We started with an 80-residue helical minibinder set against a bacterial JAB domain-containing protein. Every structure and outcome here came from a model's predictions, and none from an experiment.

Target sequence: MPHHLTREAASRSRGQTAGSGSARVPSTRVHVSESALDRIRAAAILSHPLETGGILVGVHTSQHPWVTHAVEVRTVERGHTAYRLPAGVTRRTVRQLRDLDPRVGYLGDWHSHPMDVPASATDRLTTVTTAVRTMQPTMLLIARRVEDKYAINLHMARGVKLRKCDIILAGDLPTHSTESYHTHG

Starting design: MSLREELEKLFKLLERIAAKFAKLYEPDYDDDDEEDDFLDDFLDKVEKKMGKNPSKEFKKDKKKIKKIKKNILKILKKLQ

Folding the sequences together gives this model.
């Protein structure tokens, strides 16, 4: 997220002319903690030119999903364009985070691309498959390398529907809060 | 058939079709691309890439997937 001008447009009103037509459905807004994005970019930088990835963790507020954590899980398989986490790693990782903060839960996956390339067909199918199987909205975040920085694309699958999300930058989850959050997606 | 059973059937077919046919999918890489039904888009684009005579295996899987999807949507509409 290089500058704030697209961030400040909470609803993404700029230049959405192609393919939208006259009756566009509002974009899904997802809050993402700056610390989570910093972790993703740092991991991608350190791993370059290899792909890296992991999981997205956070909460559902009454108004929006909120990615509060991004955890790197290194799983390198040659010839695979999408990172697929080993069985059990997602559950174990989420459990560890919930031991520290029981409010959070799994929200989706992320990984980096060493070039300016969007999500592959396999990436998109995996996300849709997970959303269908779990009956929960599932996110896919791609950090794609543009020159020496990483541009962030976020999509959310709801069943078979996959839509681009607007990212709203946020702070960290409060250490103690009386607000109610959903922990199971 | 229950919603859970239909979802499990769909999940198994999606994993199979991804393993076999994802390499034929050529997505539109426009960042503004929004897919109301990515599954239909995937199946249609893969079929187009296969040309006049899609494999019998693909046609069978496509038909199964579309039927399961309709069943799921019907169940979900009833629950509204």
């Amino acid at each position: 997220m290089p500058h704030h001008l697209t961030r400040e447009a909470a609803s993404r009103s700029r230049g959405q002319t192609a393919g939208s037509g006259s009756a566009r459905v509002p974009s899904t807004r997802v809050h993402v903690s700056e610390s989570a994005l910093d972790r993703i970019r740092a991991a991608a930088i350190l791993s370059h030119p290899l792909e890296t990835g992991g999981i997205l963790v956070g909460v559902h507020t009454s108004q929006h999903p909120w990615v509060t954590h991004a955890v790197e899980v290194r799983t390198v398989e040659r010839g695979h364009t999408a990172y697929r986490l080993p069985a059990g790693v997602t559950r174990r990782t989420v459990r560890q985070l919930r031991d520290l903060d029981p409010r959070v839960g799994y929200l989706g996956d992320w990984h980096s691309h060493p070039m300016d390339v969007p999500a592959s067909a396999t990436d998109r199918l995996t996300t849709v498959t997970t959303a269908v199987r779990t009956m929960q909205p599932t996110m896919l975040l791609i950090a794609r390398r543009v020159e020496d920085k990483y541009a962030i694309n976020l999509h959310m699958a709801r069943g078979v529907k996959l839509r681009k999300c607007d990212i709203i930058l946020a702070g960290d989850l409060p250490t103690h809060s009386t607000e109610s959050y959903h922990t199971h997606g | 058939m229950s919603l859970r059973e239909e979802l499990e059937k769909l999940f198994k077919l999606l994993e199979r079709i991804a393993a076999k046919f994802a390499k034929l999918y050529e997505p539109d890489y426009d960042d503004d691309d929004e897919e109301d039904d990515f599954l239909d888009d995937f199946l249609d684009k893969v079929e187009k890439k296969m040309g006049k005579n899609p494999s019998k295996e693909f046609k069978k899987d496509k038909k199964k997937i579309k039927k399961i999807k309709k069943n799921i949507l019907k169940i979900l509409k009833k629950l509204q």

The binder's first helix lay along a target helix, meeting the target's Leu125, Thr129, Val132 and Arg133. An acidic binder loop ran beside the target's basic strand, Lys161 to Lys164. Just after that loop, binder Phe38 nestled among target Arg124, Leu125, Val128 and Leu162.

## Round 1: Phe11His and Asp36Val

With Phe11His and Asp36Val together, computed binding went up, and this became the working design. In the first helix, His11 kept phenylalanine's contact with target Thr129 but lost Arg133. In the loop, position 36 traded a salt bridge to target Arg163 for a backbone hydrogen bond to Leu162. The binder shifted, bringing neighbouring loop residues against the target strand. Valine's preference for an extended backbone may have suited that pairing, but this round could not separate the two substitutions.

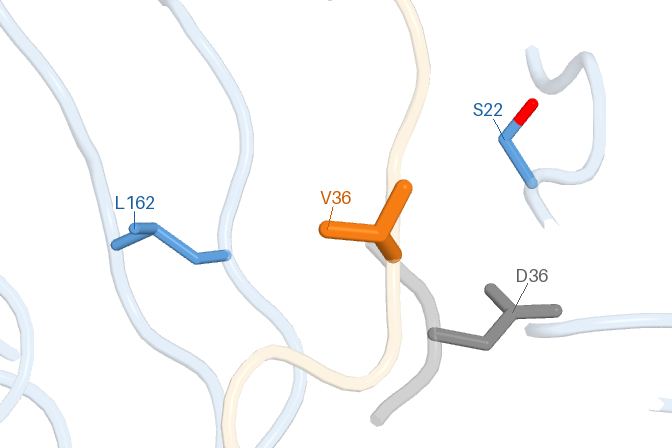
Asp36Val, with the old binder overlaid on the new pose, the old side chain gray, the new one orange, and target Ser22 and Leu162 blue. The close-ups each come from a single predicted structure, whose polar contacts are dashed; the text counts only contacts that most of the models share.

## Round 2: Leu3Val

Leu3Val was predicted to be tolerated, with no real gain, so it was not kept. Near the start of the first helix, leucine had reached target Met135, whereas the shorter valine found no lasting partner. Either that contact mattered little, or new contacts at binder positions 27, 29 and 31 compensated.

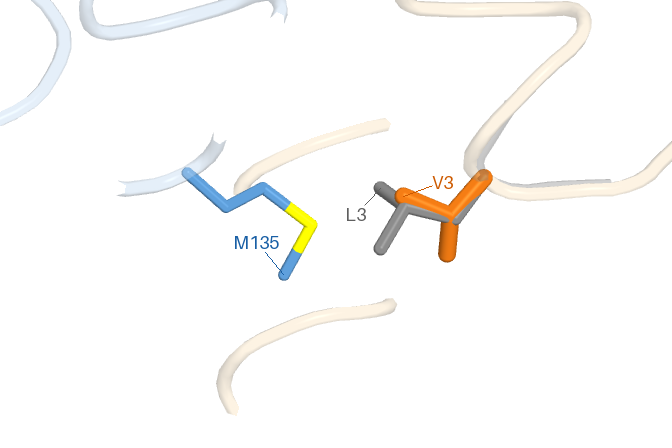
Leu3Val near target Met135, with the old binder overlaid on the new pose.

## Round 3: Tyr29Glu

Tyr29Glu was predicted to boost binding and was carried forward. By this stage the tyrosine, in the second helix, had no stable hold on the target. Glutamate rested against target Pro118 and formed a salt bridge with Arg144. As the pose adjusted, binder Glu35 also paired with target Arg158. A negative charge probably suited this basic surface better than an aromatic ring.

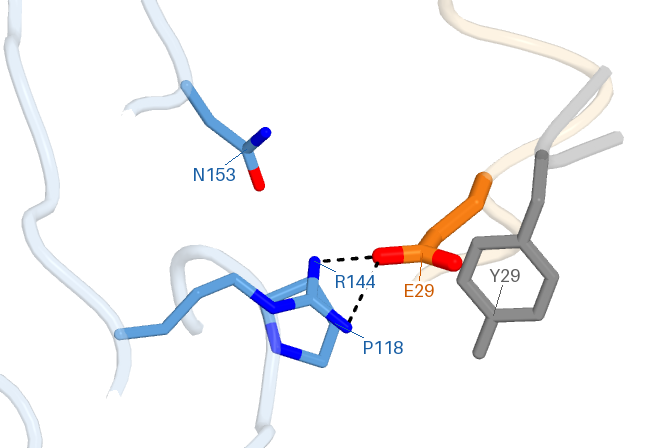
Tyr29Glu with target Pro118, Arg144 and Asn153.

## Round 4: Glu34Pro

Predicted affinity was lower with Glu34Pro, so glutamate stayed. Both residues only grazed the target strand, but with proline, binder Glu29 lost target Pro118 and Arg144, and binder Asp32 no longer leaned on target His155. Proline's rigid backbone may have distorted the loop and displaced the segment before it.

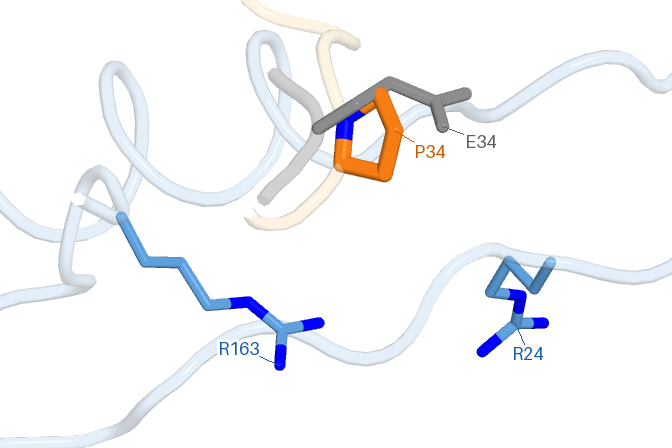
Glu34Pro with target Arg24 and Arg163.

## Round 5: Leu3Met

Leu3Met left computed binding about level, and the working design kept leucine. Like valine, methionine gave up the contact with target Met135, suggesting that this end of the helix contributed little.

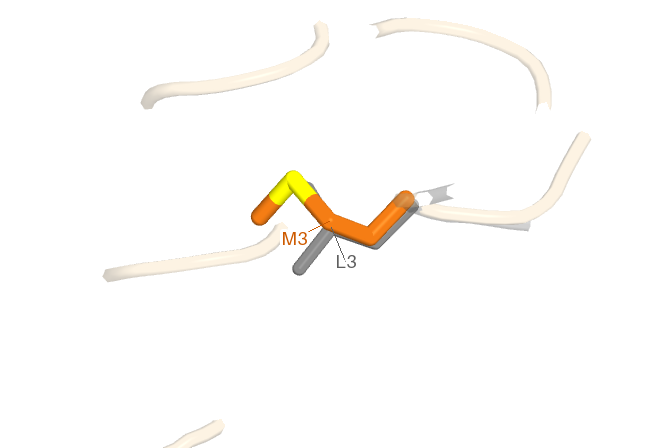
Leu3Met, with the old binder overlaid on the new pose and no target residue near enough to draw.

## Round 6: Asp37Trp

Asp37Trp was expected to hurt binding badly and was set aside. This loop aspartate had touched target Val160, and tryptophan reached both Val160 and Lys161. However, the binder moved, and its Asp32 lost a salt bridge to target Arg124 and a hydrogen bond to His155. The added bulk, the missing charge, or both may have unsettled the interface.

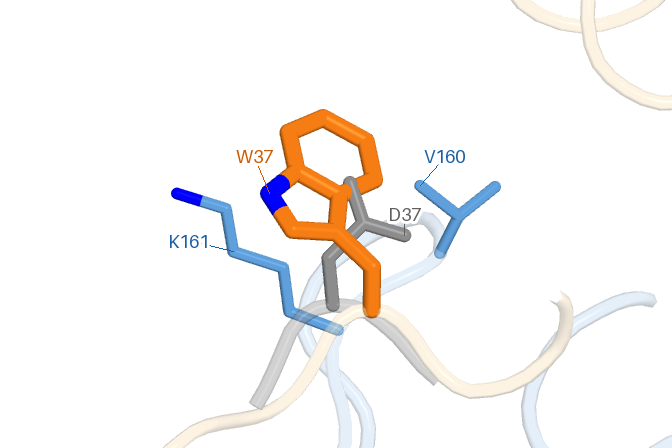
Asp37Trp beside target Val160 and Lys161.

## Round 7: Glu29Asp

Computed binding went down with Glu29Asp, so Glu29 remained. Aspartate carried the same charge but held neither target Pro118 nor Arg144. Being one methylene shorter, it probably lacked the reach.

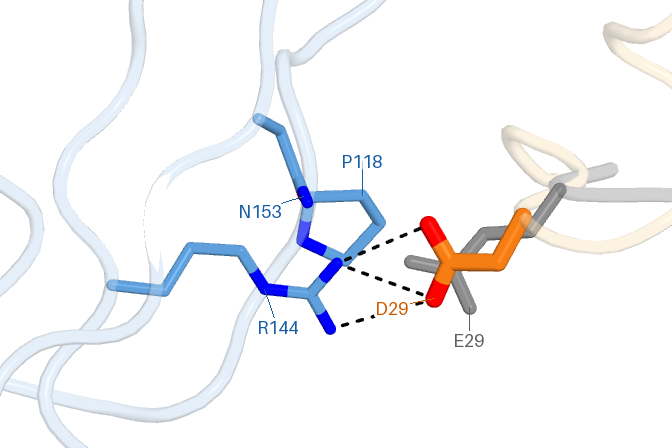
Glu29Asp with target Pro118, Arg144 and Asn153.

## Round 8: Glu35Gln and Phe38Gln

The combination of Glu35Gln and Phe38Gln was predicted to be severely damaging and was dropped. The variant could not be placed reliably on the target, so its contacts were unknown. It lacked both the charge that had paired with target Arg158 and the ring that had sat among target Leu125, Val128 and Leu162. Either loss could have been responsible.

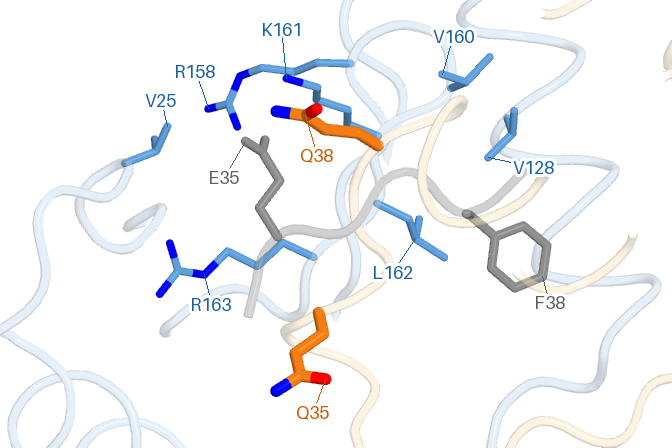
Glu35Gln and Phe38Gln overlaid on the earlier pose, with target residues including Val128, Arg158, Val160 and Leu162.

## Round 9: Glu35Asp and Phe38Ile

Together, Glu35Asp and Phe38Ile were predicted to diminish binding, and neither was kept. Asp35 still lay against target Lys161 and Arg163 but lost the salt bridge to Arg158. Ile38, in the third helix, preserved the hydrophobic contacts and the backbone hydrogen bond to target Val160, but missed Arg124. Retaining an acid and a hydrophobe may explain why the penalty was milder than with the glutamines.

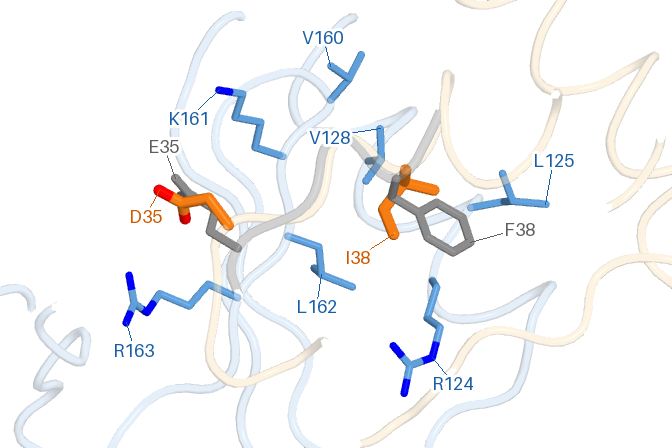
Glu35Asp and Phe38Ile among target residues including Arg124, Leu125, Val128, Leu162 and Arg163.

## Round 10: Asp37Ser

With Asp37Ser, predicted affinity was much lower, and aspartate stayed. Where aspartate had rested on target Val160, serine only brushed Val160 and Lys161, a change that hardly explained so large a drop. Since both a small and a large neutral residue fared poorly, the negative charge may have mattered, perhaps through attraction to the basic strand.

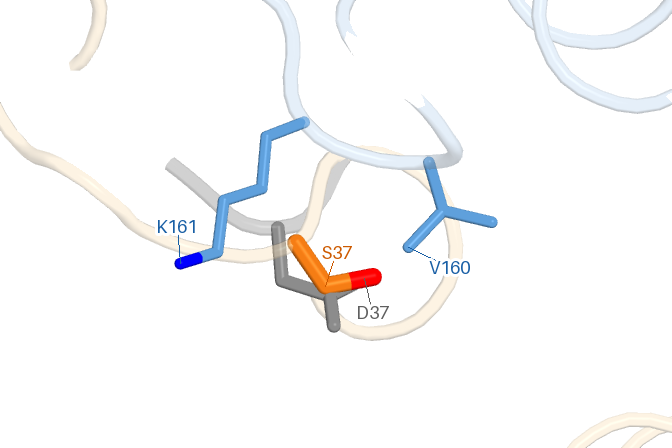
Asp37Ser beside target Val160 and Lys161.

## Round 11: Ala22Lys and Phe42Leu

Ala22Lys with Phe42Leu was expected to hurt, and the pair was discarded. Ala22, in the first helix, had skimmed target Ala121 and Thr122, while Phe42, in the third, had covered target Ala121 and Leu125. Neither replacement made a lasting contact, and the pose shifted. Lysine may have crowded the site, or leucine may have been too short, but neither was tested alone.

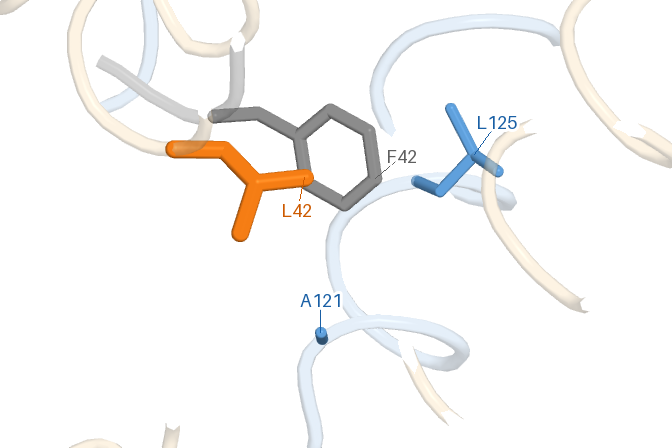
Phe42Leu with target Ala121 and Leu125.

## Round 12: Lys69Val

Lys69Val sent computed binding down, so lysine was retained. This fourth-helix position made only glancing contact with target Val160 in either form, leaving no local explanation. Farther away, binder Glu29 and Asp32 lost their salt bridges to target Arg144 and Arg124, which suggested an indirect effect.

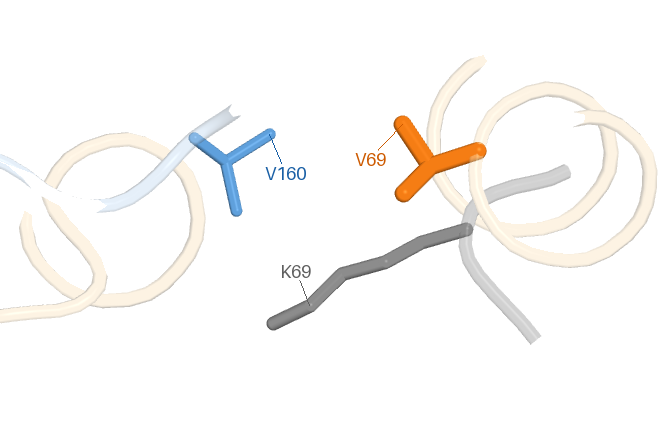
Lys69Val near target Val160.

## Round 13: Val36Asp

Val36Asp, a return to the starting residue, was predicted to be damaging, and valine stayed. Aspartate lost the backbone hydrogen bond to target Leu162, and binder Glu29 came away from target Pro118 and Arg144. This isolated a benefit of valine in the working design, plausibly from holding the loop extended beside the strand.

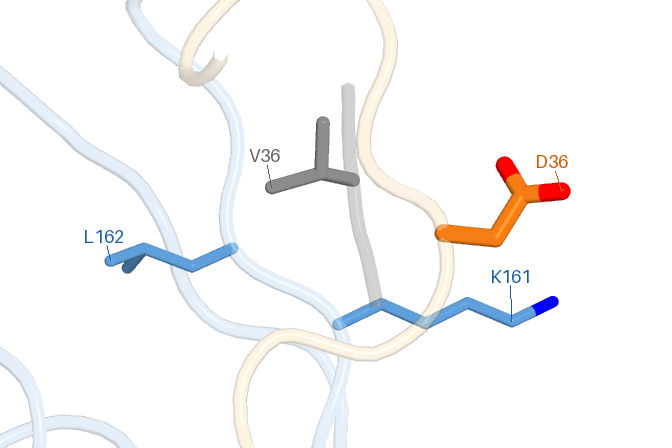
Val36Asp with target Lys161 and Leu162.

## Round 14: His11Leu

Computed binding went up sharply with His11Leu, which joined the working design. Histidine by now touched target Thr129 and Arg133, and leucine kept both while adding Val132. Along the same helix, binder Arg4 hydrogen-bonded to the backbone of target Arg133, binder Glu8 formed a salt bridge with that arginine, and binder Leu14 met target Leu125. Some contacts at binder positions 3, 37 and 42 were lost. A nonpolar side chain apparently seated the two helices together more snugly.

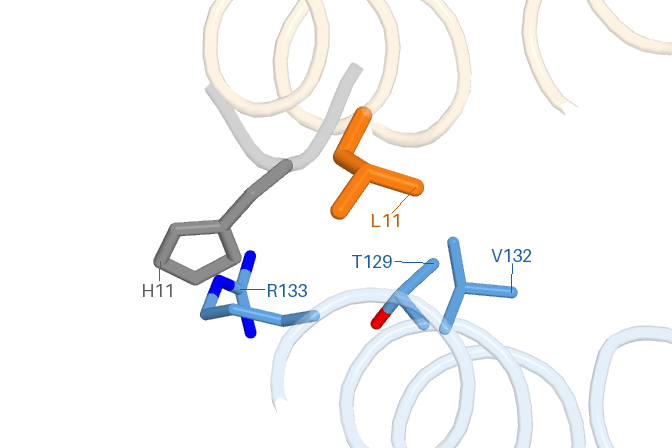
His11Leu with target Thr129, Val132 and Arg133.

## Round 15: Leu76Met

Predicted affinity was essentially unchanged by Leu76Met, which was not adopted. From the fourth helix, both side chains lay against target Val132 and Met135, although binder Leu79 lost its contact with the latter. This patch seemed to accept either hydrophobe.

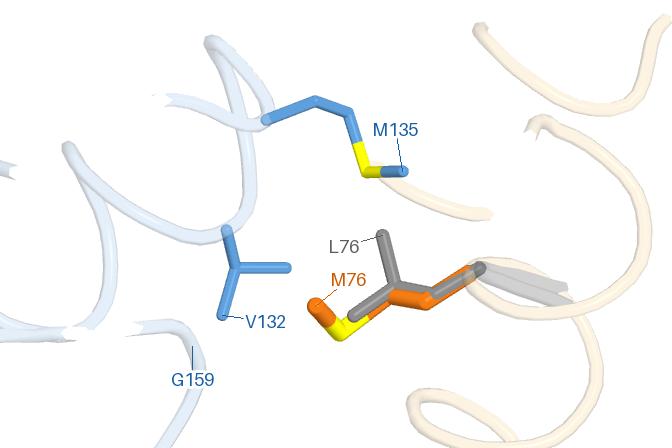
Leu76Met with target Val132, Met135 and Gly159.

## Round 16: Asp32Gln

Asp32Gln was predicted to be tolerated, and the working design stayed as it was. In the second helix, aspartate had engaged target Arg124, His155 and Lys164, whereas glutamine merely grazed Lys164. Binder Glu29 also lost its partners. However, neighbouring Asp31 took over the bonds to target Arg124 and His155, which probably cushioned the loss.

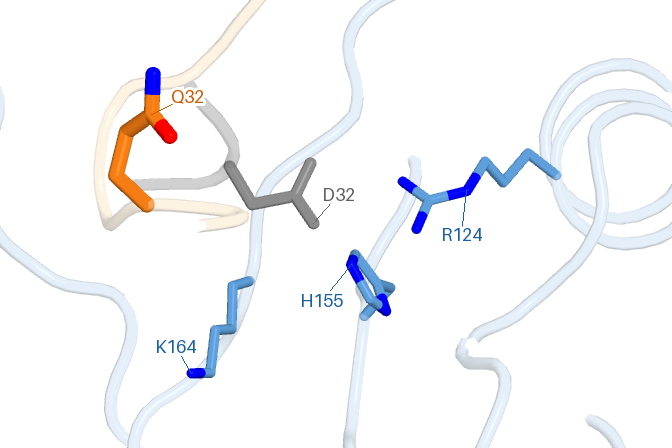
Asp32Gln with target Arg124, His155 and Lys164.

## What the predictions favored

The best design came from round 14 and differed from the start by Phe11Leu, Tyr29Glu and Asp36Val. Its predicted affinity was much higher than the starting design's, and its interface was modelled with confidence.

Final design: MSLREELEKLLKLLERIAAKFAKLYEPDEDDDDEEVDFLDDFLDKVEKKMGKNPSKEFKKDKKKIKKIKKNILKILKKLQ

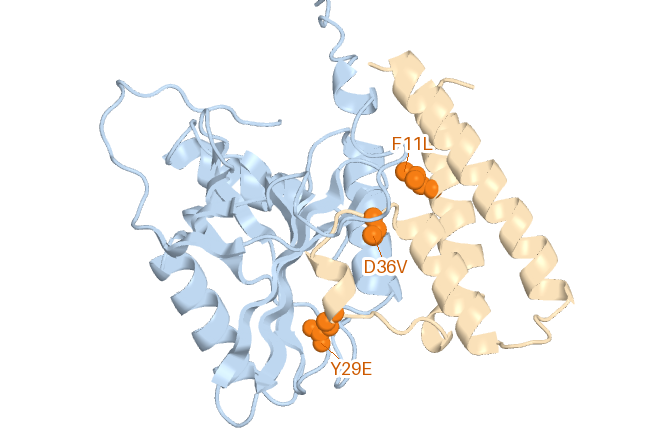
The final complex, with the target pale blue, the binder pale orange, and side chains that differ from the start as orange spheres.

Against the target helix, the predictions favored a hydrophobic binder face, above all leucine at position 11, meeting target Thr129, Val132 and Arg133. Phenylalanines at binder positions 38 and 42 looked worth keeping, though each was only changed as part of a pair. Binder position 76 accepted leucine or methionine, and position 3 was forgiving.

Along the target's basic strands, they favored an acidic binder segment with enough reach: glutamate at 29 for target Arg144, probably glutamate at 35 for target Arg158, and aspartate at 37. Position 36 did better as valine, pairing its backbone with target Leu162, and the acid at 32 was replaceable with another next door. The binder changes to avoid were proline at 34, a neutral residue at 37, a shorter acid at 29, aspartate at 36 and valine in place of Lys69.